Designing an antibody Fv against Tail protein X

The binder covered a largely helical surface of Tail protein X, from Pseudomonadota, where a stretch rich in acidic side chains gave way to a more hydrophobic one. Every structure and binding outcome described here came from computation, and none from measurement.

Target sequence: MTKRDPINYRVRNGERLDQIIYRHYDIKSDELSDILEFIYVSNPHLAAIKQPFKTPLTIFLPSLPELVKSQGVNLWD

Starting design: VH: QVQLVQSGSEVKKPGASVTVSCKASGYNFTNYLLHWVRQAPGQGLEWIGWIAPGKGAANYGQKFEDRVSMTRETSISTAYMELRSLRSDDTAVYYCLTRVFTRGASYYYWGQGTLVTVSS VL: DIQMTQSPSTLSASVGDRVTITCRASQTVDGSLAWYQQKPGKAPNILIYKASRLANGVPARFSGGGSGTEFTLTISGLQPDDFATYYCQQYLFKPLTFGQGTKVEIK

Predicted complex (target, then binder):
Amino acid sequence: MTKRDPINYRVRNGERLDQIIYRHYDIKSDELSDILEFIYVSNPHLAAIKQPFKTPLTIFLPSLPELVKSQGVNLWD
Amino acid sequence: QVQLVQSGSEVKKPGASVTVSCKASGYNFTNYLLHWVRQAPGQGLEWIGWIAPGKGAANYGQKFEDRVSMTRETSISTAYMELRSLRSDDTAVYYCLTRVFTRGASYYYWGQGTLVTVSS
Amino acid sequence: DIQMTQSPSTLSASVGDRVTITCRASQTVDGSLAWYQQKPGKAPNILIYKASRLANGVPARFSGGGSGTEFTLTISGLQPDDFATYYCQQYLFKPLTFGQGTKVEIK
């Protein structure tokens, strides 16, 4: 089981967010777009950065349960 | 209930600017991206960009980068899209939309649309 | 940019028909594909998200299929309310892109 604690991840040259998300969060493909949106909300500096990444940068990768709670996503539950 | 309510229609001359507002209610405004999309008369849908309302960071489609600004005022849960240097082919209905999701389901909410007409 | 190409552009059908609309992406979008229905003067309504999940309140006669680059929307037993324009949309990579639309008309 891949570790899911929140981390600040230093991106390697040539990586994409989808690769990082799959590696860190052990998720199914139908969850990828949801997690991408959480990453963008949690990492506003990524809004203007093109992929694949060409320069060093750090991305906050929140815990999935913590992300859900901190984002208030229980509108329907 | 989640609602996105947009400002009224606008008539503008070429070279002017327009700002469309989108007031959100019924969900945590800062938790989800808010997107802007337009539809020219008789045409398909075209994505303009998104804003992350917490800190106001925005990402724009390349076609619009030089002419669009997306901002928000979190205290009134309202997003704004400014389109500058208007041309006749900017005539369209402009929509705001958000996707509100849990791990079990996604919900899509669209504003009612704002017609912007650019004519000389 | 990921181009989304729908076929056909226009489809004539009768009430009760089974119709299928195809959407092709220029590169893989995994399952991050939505289908919308739009009637004149109205905002689009979501039908299908994640390629095959029925949105809340959408009739079961709508179904979505496919993955990667090829996707379908199927309406089994077309009803009068289904005559509209349908759009696919990928939402995996920026810029988000839509198909050009498929108008479903009564024969």
């Amino acid at each position: 089981m891949t570790k899911r604690d929140p981390i600040n991840y230093r991106v390697r040259n040539g990586e994409r967010l989808d690769q990082i998300i799959y590696r860190h969060y052990d998720i199914k493909s139908d969850e990828l777009s949801d997690i991408l949106e959480f990453i963008y909300v949690s990492n506003p500096h990524l809004a203007a950065i093109k992929q694949p990444f060409k320069t060093p940068l750090t991305i906050f990768l929140p815990s999935l349960p913590e992300l859900v709670k901190s984002q208030g996503v229980n509108l329907w539950d | 209930q989640v609602q996105l309510v947009q400002s009224g229609s606008e008539v503008k001359k070429p070279g002017a600017s327009v700002t469309v507002s989108c007031k959100a209610s019924g969900y945590n405004f800062t938790n989800y991206l808010l997107h802007w999309v337009r539809q020219a008369p008789g045409q398909g849908l075209e994505w303009i960009g998104w804003i992350a309302p917490g800190k106001g960071a925005a990402n724009y489609g390349q076609k619009f980068e030089d002419r669009v600004s997306m901002t928000r005022e979190t205290s009134i849960s309202t997003a704004y899209m400014e389109l500058r240097s208007l041309r006749s082919d900017d005539t369209a209905v402009y929509y705001c939309l958000t996707r509100v999701f849990t791990r079990g389901a996604s919900y899509y909410y669209w504003g009612q649309g704002t017609l912007v007409t650019v004519s000389s | 940019d990921i181009q989304m190409t729908q076929s056909p552009s226009t489809l004539s059908a009768s009430v009760g028909d089974r119709v299928t609309i195809t959407c092709r992406a220029s590169q893989t979008v995994d399952g991050s594909l939505a289908w919308y229905q739009q009637k004149p003067g109205k905002a689009p309504n979501i039908l299908i998200y994640k390629a095959s999940r029925l949105a809340n309140g959408v009739p079961a006669r709508f179904s979505g299929g496919g993955s990667g680059t090829e996707f379908t929307l199927t309406i089994s037993g077309l009803q009068p309310d289904d005559f509209a324009t349908y759009y696919c949309q990928q939402y995996l990579f920026k810029p988000l892109t839509f198909g050009q639309g498929t108008k479903v008309e009564i024969k």

The binder's heavy chain is called HC and its light chain LC, and residues without either label belong to the target. Numbering is sequential along each chain and follows no antibody scheme.

At the outset, HC CDR-H3 and LC CDR-L2 faced the target's acidic D30, E31, D34 and E37, while HC CDR-H2 covered Y40, P44 and A47. Each round was built on the best design so far and compared with it.

Round 1. Three HC replacements came together: N to K at position 31 and L to M at position 33, in CDR-H1, and F to Y at position 101, in CDR-H3. Predicted affinity was far lower, and none was kept. HC N31 had only grazed V41, but HC L33 had rested against E37 and V41, and HC F101 against D34, E37 and F38. The variant could not be placed reliably on the target. A more flexible chain at HC 33 or an added hydroxyl at HC 101 might have spoiled a close fit, but the effects could not be separated.

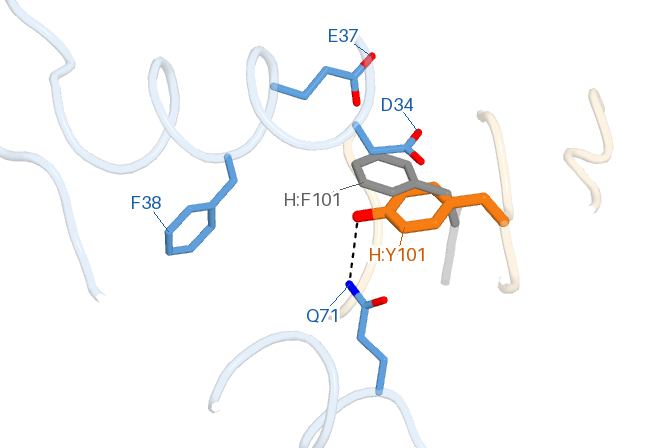
F to Y at HC position 101 near target D34, E37, F38 and Q71, with the old side chain gray, the new one orange and the target's residues blue. In every panel, a dashed line is a polar contact in that particular model; some don't hold up in repeat predictions, and the text doesn't count them.

Round 2. D to L at LC position 30, in CDR-L1, came out ahead in the prediction and became the best design so far. The aspartate had brushed Y22 and L32, and the leucine lay just as lightly against S29, D30 and L32. With no firm contact gained, the benefit may have come from removing a negative charge near an acidic surface, from putting a nonpolar group beside L32, or from both.

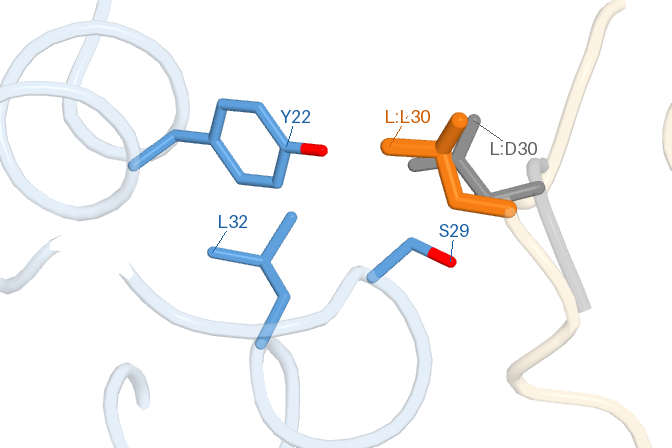
D to L at LC position 30, with target Y22, S29 and L32.

Round 3. N to T at HC position 28, in CDR-H1, left predicted affinity about the same and was not adopted. The asparagine had faintly touched Q71, whereas the threonine made no lasting contact. That peripheral touch apparently contributed little.

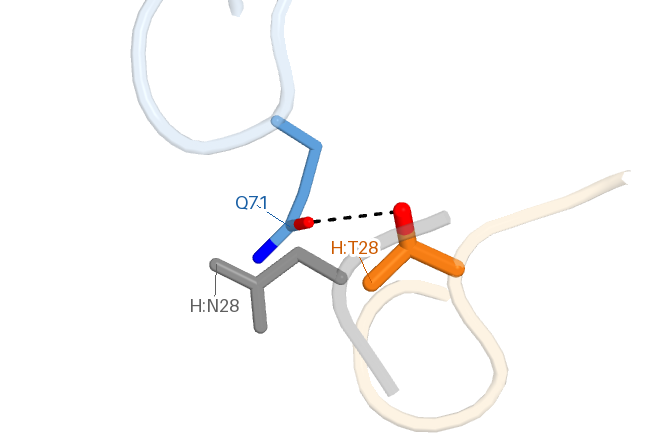
N to T at HC position 28, with target Q71.

Round 4. With R to G at HC position 99, in CDR-H3, predicted affinity was lower, so the arginine stayed. It had formed salt bridges with D34 and E37, which glycine, having no side chain, could not do. The binder settled differently, gaining hydrogen bonds from HC S106 to D34 and from HC Y108 to E37, and a salt bridge from LC K94 to E37. These substitutes seemingly did not make up for losing a positive charge among the acids.

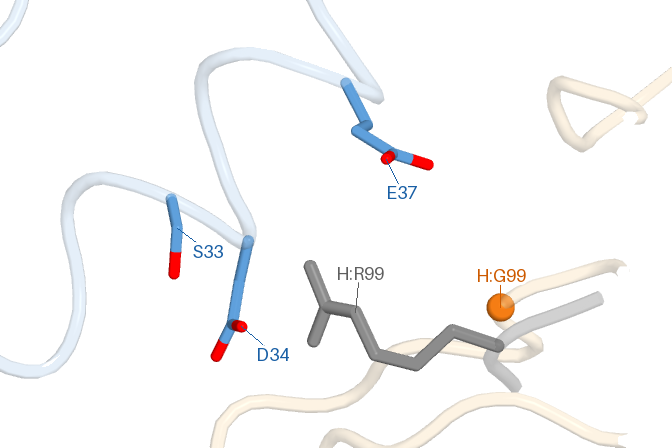
R to G at HC position 99, with target S33, D34 and E37.

Round 5. L to S at LC position 30 came out behind in the prediction, and leucine was retained. The serine skimmed Y22, S29 and D30 but no longer reached L32. The binder also moved, bringing HC Y27 against W76. Since serine is uncharged too, this suggested that leucine offered more than the absence of a negative charge, probably its nonpolar bulk.

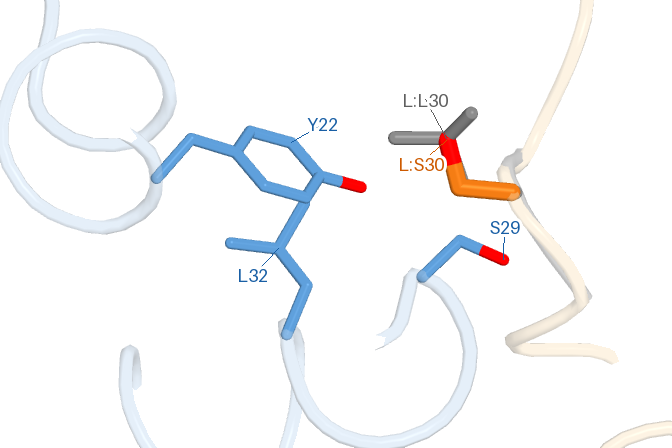
L to S at LC position 30, with target Y22, S29 and L32.

Round 6. S to Y at HC position 106, in CDR-H3, was combined with K to H at LC position 50 and R to Y at LC position 53, both in CDR-L2. The design fell far behind in the prediction and was dropped. The salt bridges from LC K50 to D34 and from LC R53 to D30 became hydrogen bonds, and HC Y106 pressed against D34, which the serine had only brushed. In the altered orientation, LC L30 leaned on S29 and HC F101 lost its contact with D34. Less positive charge and more bulk beside the acids were both plausible causes, though neither was isolated.

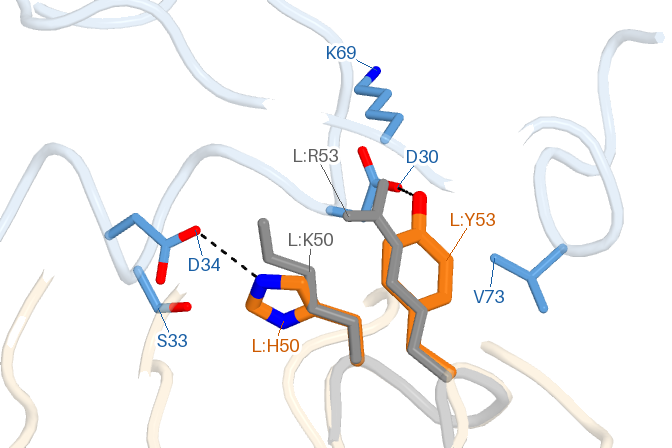
K to H at LC position 50 and R to Y at LC position 53, with target D30, S33, D34, K69 and V73 and the old binder laid onto the new pose.

Round 7. Y to F at HC position 32, in CDR-H1, made no real difference to predicted affinity, and tyrosine remained. Either ring made only glancing contact with V41, so the hydroxyl appeared to have little role at the interface.

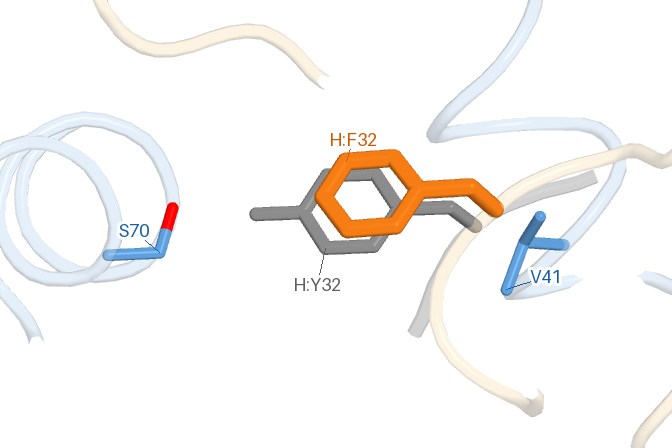
Y to F at HC position 32, with target V41 and S70.

Round 8. The replacements were R to L at HC position 103 (CDR-H3), S to R at LC position 32 (CDR-L1) and Y to Q at LC position 91 (CDR-L3). Together they gave far lower predicted affinity and were discarded. HC R103 had made a salt bridge with E31, LC S32 had hydrogen-bonded to S33, and LC Y91 had lain against that same serine. No dependable model of the complex emerged afterward. The lost charge pair or the disturbed fit around S33 could each have been responsible.

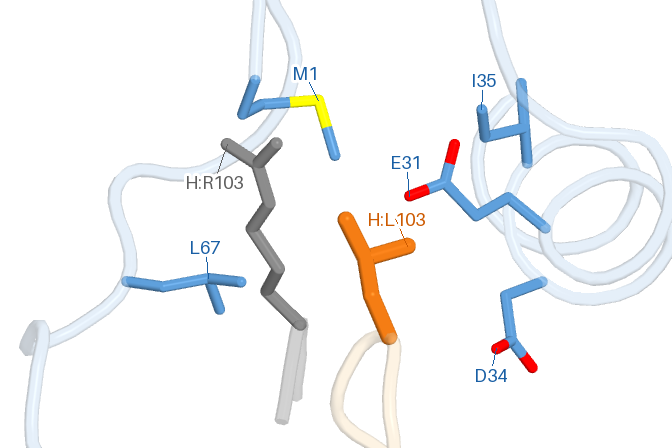
R to L at HC position 103, with target M1, E31, D34, I35 and L67.

Round 9. L to W at LC position 92, in CDR-L3, put the design far behind in the prediction and was not kept. The leucine had nestled against L32 and S33, while the tryptophan variant had no trustworthy placement on the target. The large, rigid indole probably did not fit the space that leucine had filled.

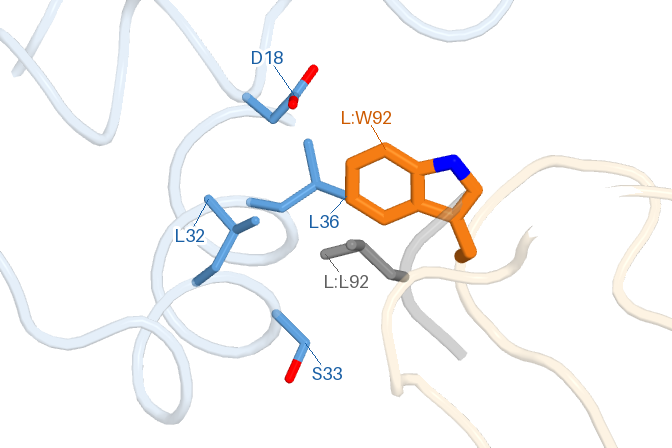
L to W at LC position 92, with target D18, L32, S33 and L36.

Round 10. The HC received A to N at position 52 and K to Y at position 55, in CDR-H2, along with R to K at position 99. Predicted affinity was higher, and all three were carried forward. Where alanine had made no regular contact, HC N52 hydrogen-bonded to the backbone of Y40 and V41. HC Y55 lay against P44 as the lysine had, now with an aromatic face, a common partner for proline. HC K99 kept the salt bridge with D34, gave up the one with E37 and hydrogen-bonded to S33, as did the backbone of LC Y91. No single replacement could be credited, but lysine, unlike glycine, preserved the positive charge at HC 99.

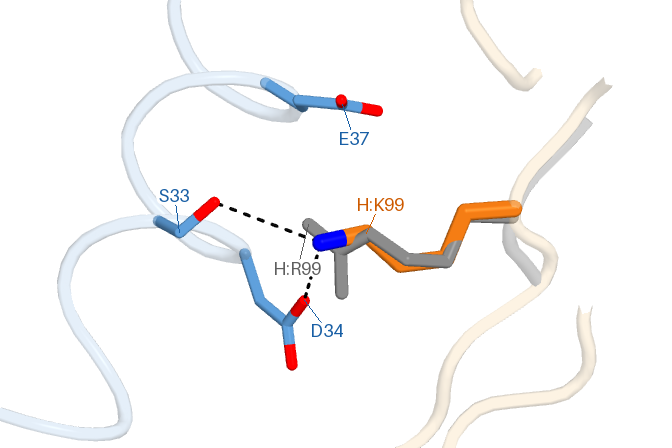
R to K at HC position 99, with target S33, D34 and E37.

Round 11. After G to Y at LC position 31, in CDR-L1, predicted affinity was lower, and glycine stayed. The tyrosine lay against S29 and D30, where glycine had made no persistent contact, so the contacts did not explain the loss. Perhaps the loop needed glycine's backbone freedom, or covering the charged D30 carried a cost.

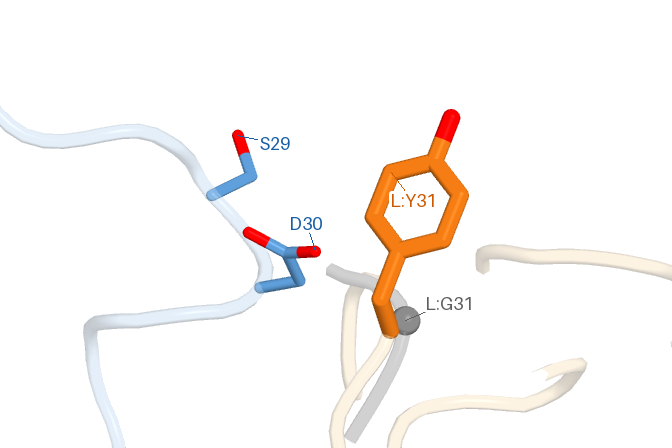
G to Y at LC position 31, with target S29 and D30.

Round 12. Y to F at HC position 108, in CDR-H3, came out ahead in the prediction and joined the best design so far. Neither residue was in sustained contact with the target. Elsewhere, HC N52 closed against V41 and HC R103 against L64 and L67, while LC K50 lost its salt bridge with D34. The effect was presumably indirect, with removal of the hydroxyl letting the loops seat a little differently.

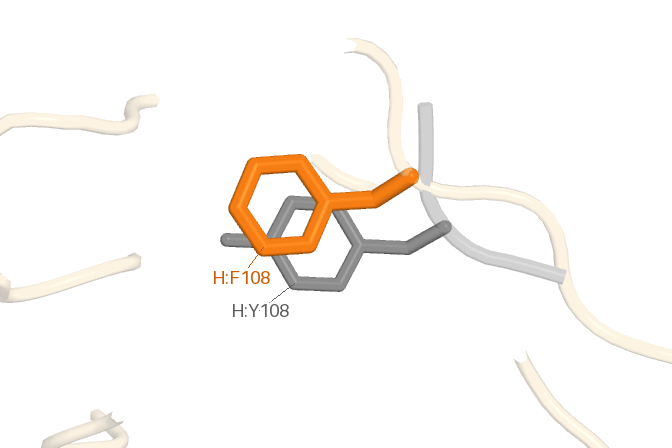
Y to F at HC position 108, with no target residue close enough to be drawn.

Round 13. Predicted affinity was essentially unchanged by Y to F at HC position 55, and tyrosine was kept. Both rings rested on P44, although HC R103 lost touch with L67 in the variant. The contact with proline evidently did not need the hydroxyl.

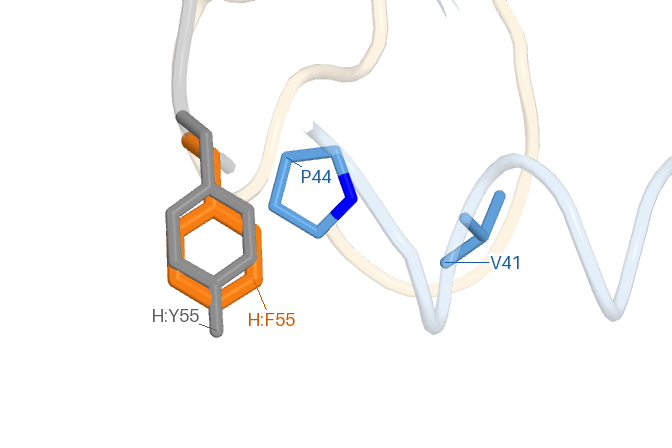
Y to F at HC position 55, with target V41 and P44.

Round 14. R to D at LC position 53 came out about level in the prediction and was not taken up. The arginine, once in a salt bridge with D30, by now only grazed it. The aspartate made no stable contact, and HC R103 picked up one with M1. Tolerance of a charge reversal suggested that this position lay at the margin of the interface at this stage.

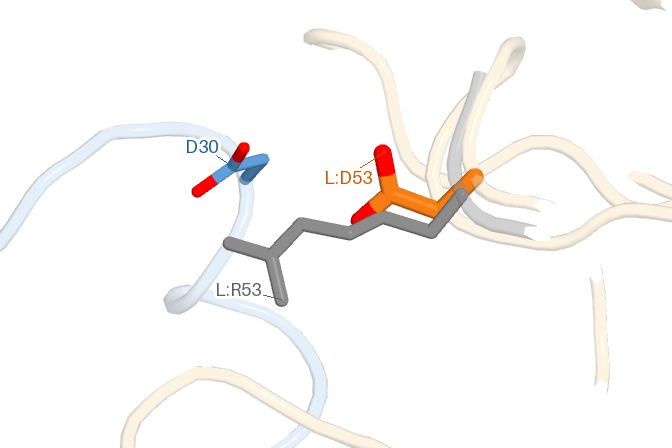
R to D at LC position 53, with target D30.

Round 15. S to P at HC position 106 lowered predicted affinity, so serine remained. Its hydrogen bond to D34 gave way to a faint touch, and the binder was displaced. HC N52 lost its close fit against V41, HC F101 its contact with E37, and HC R103 its salt bridge with E31. Proline cannot donate a hydrogen bond and restricts the backbone, so it may have both released D34 and distorted CDR-H3.

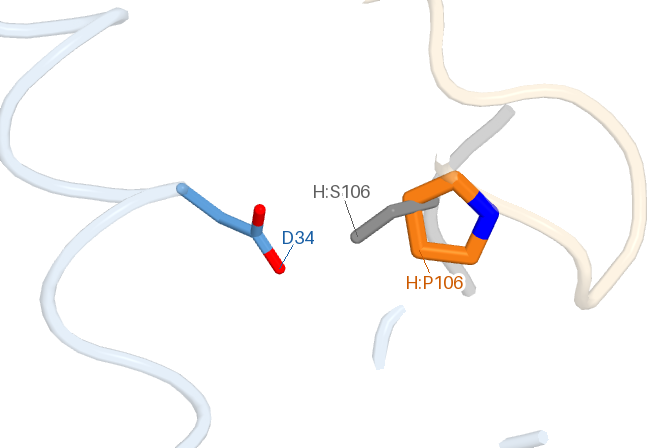
S to P at HC position 106, with target D34.

Round 16. With L to F at HC position 33, predicted affinity was far lower, and leucine was retained. It had fitted against E37, Y40 and V41, whereas the phenylalanine variant yielded no reliable bound structure. The ring was probably too bulky for this spot. Methionine had also appeared here in a design that fell far behind, though with other replacements, so leucine's particular shape may have mattered.

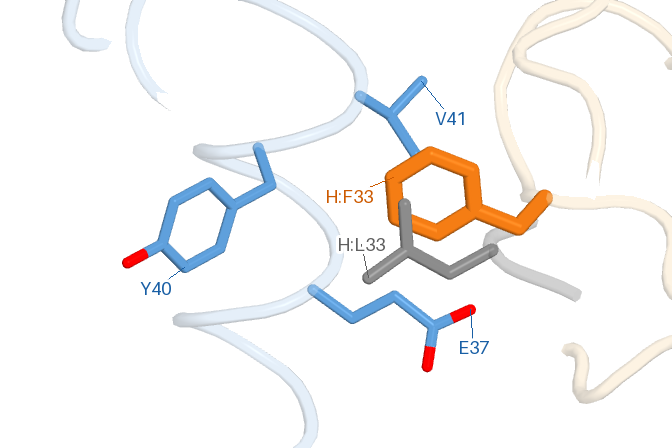
L to F at HC position 33, with target E37, Y40 and V41.

The best design overall was the one from round 12, carrying LC L30 and HC N52, Y55, K99 and F108. Its predicted affinity was far higher than that of the starting design, and its interface was modelled with confidence.

Final design: VH: QVQLVQSGSEVKKPGASVTVSCKASGYNFTNYLLHWVRQAPGQGLEWIGWINPGYGAANYGQKFEDRVSMTRETSISTAYMELRSLRSDDTAVYYCLTKVFTRGASYFYWGQGTLVTVSS VL: DIQMTQSPSTLSASVGDRVTITCRASQTVLGSLAWYQQKPGKAPNILIYKASRLANGVPARFSGGGSGTEFTLTISGLQPDDFATYYCQQYLFKPLTFGQGTKVEIK

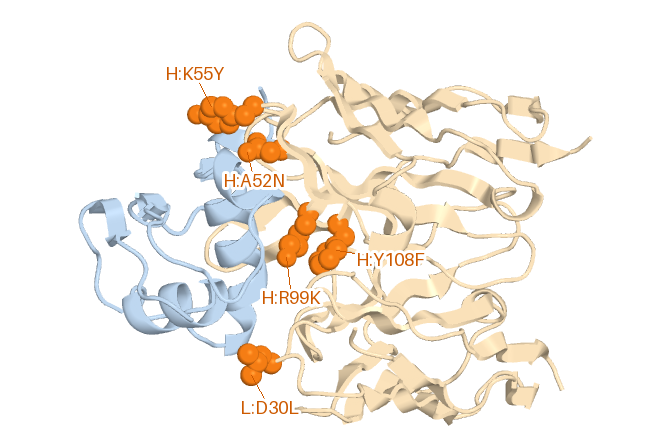
The whole final complex, with the target pale blue, the binder pale orange and the side chains that differ from the start as orange spheres.

Against the target's acidic stretch, the predictions favored a positive side chain at HC 99 and a small hydrogen-bond donor at HC 106, both directed at D34. The final model also paired HC R103 with E31 and HC H35 with E37, and laid HC F101 across D34, E37 and F38, though none of these three binder residues was varied alone.

At the hydrophobic contacts, the predictions favored leucine at HC 33, against E37, Y40 and V41, and at LC 92, against L32 and S33. Leucine was also preferred at LC 30, and phenylalanine over tyrosine at HC 108, away from the target. Asparagine at HC 52, bonding to the target's backbone, and an aromatic ring at HC 55, over P44, were favored as part of a group with HC K99.

The replacements to avoid, by these predictions, were large rings at HC 33, LC 31 and LC 92, glycine at HC 99, proline at HC 106, and aspartate or serine at LC 30. The peripheral positions HC 28, HC 32 and LC 53 tolerated the single replacements tried but gained nothing from them.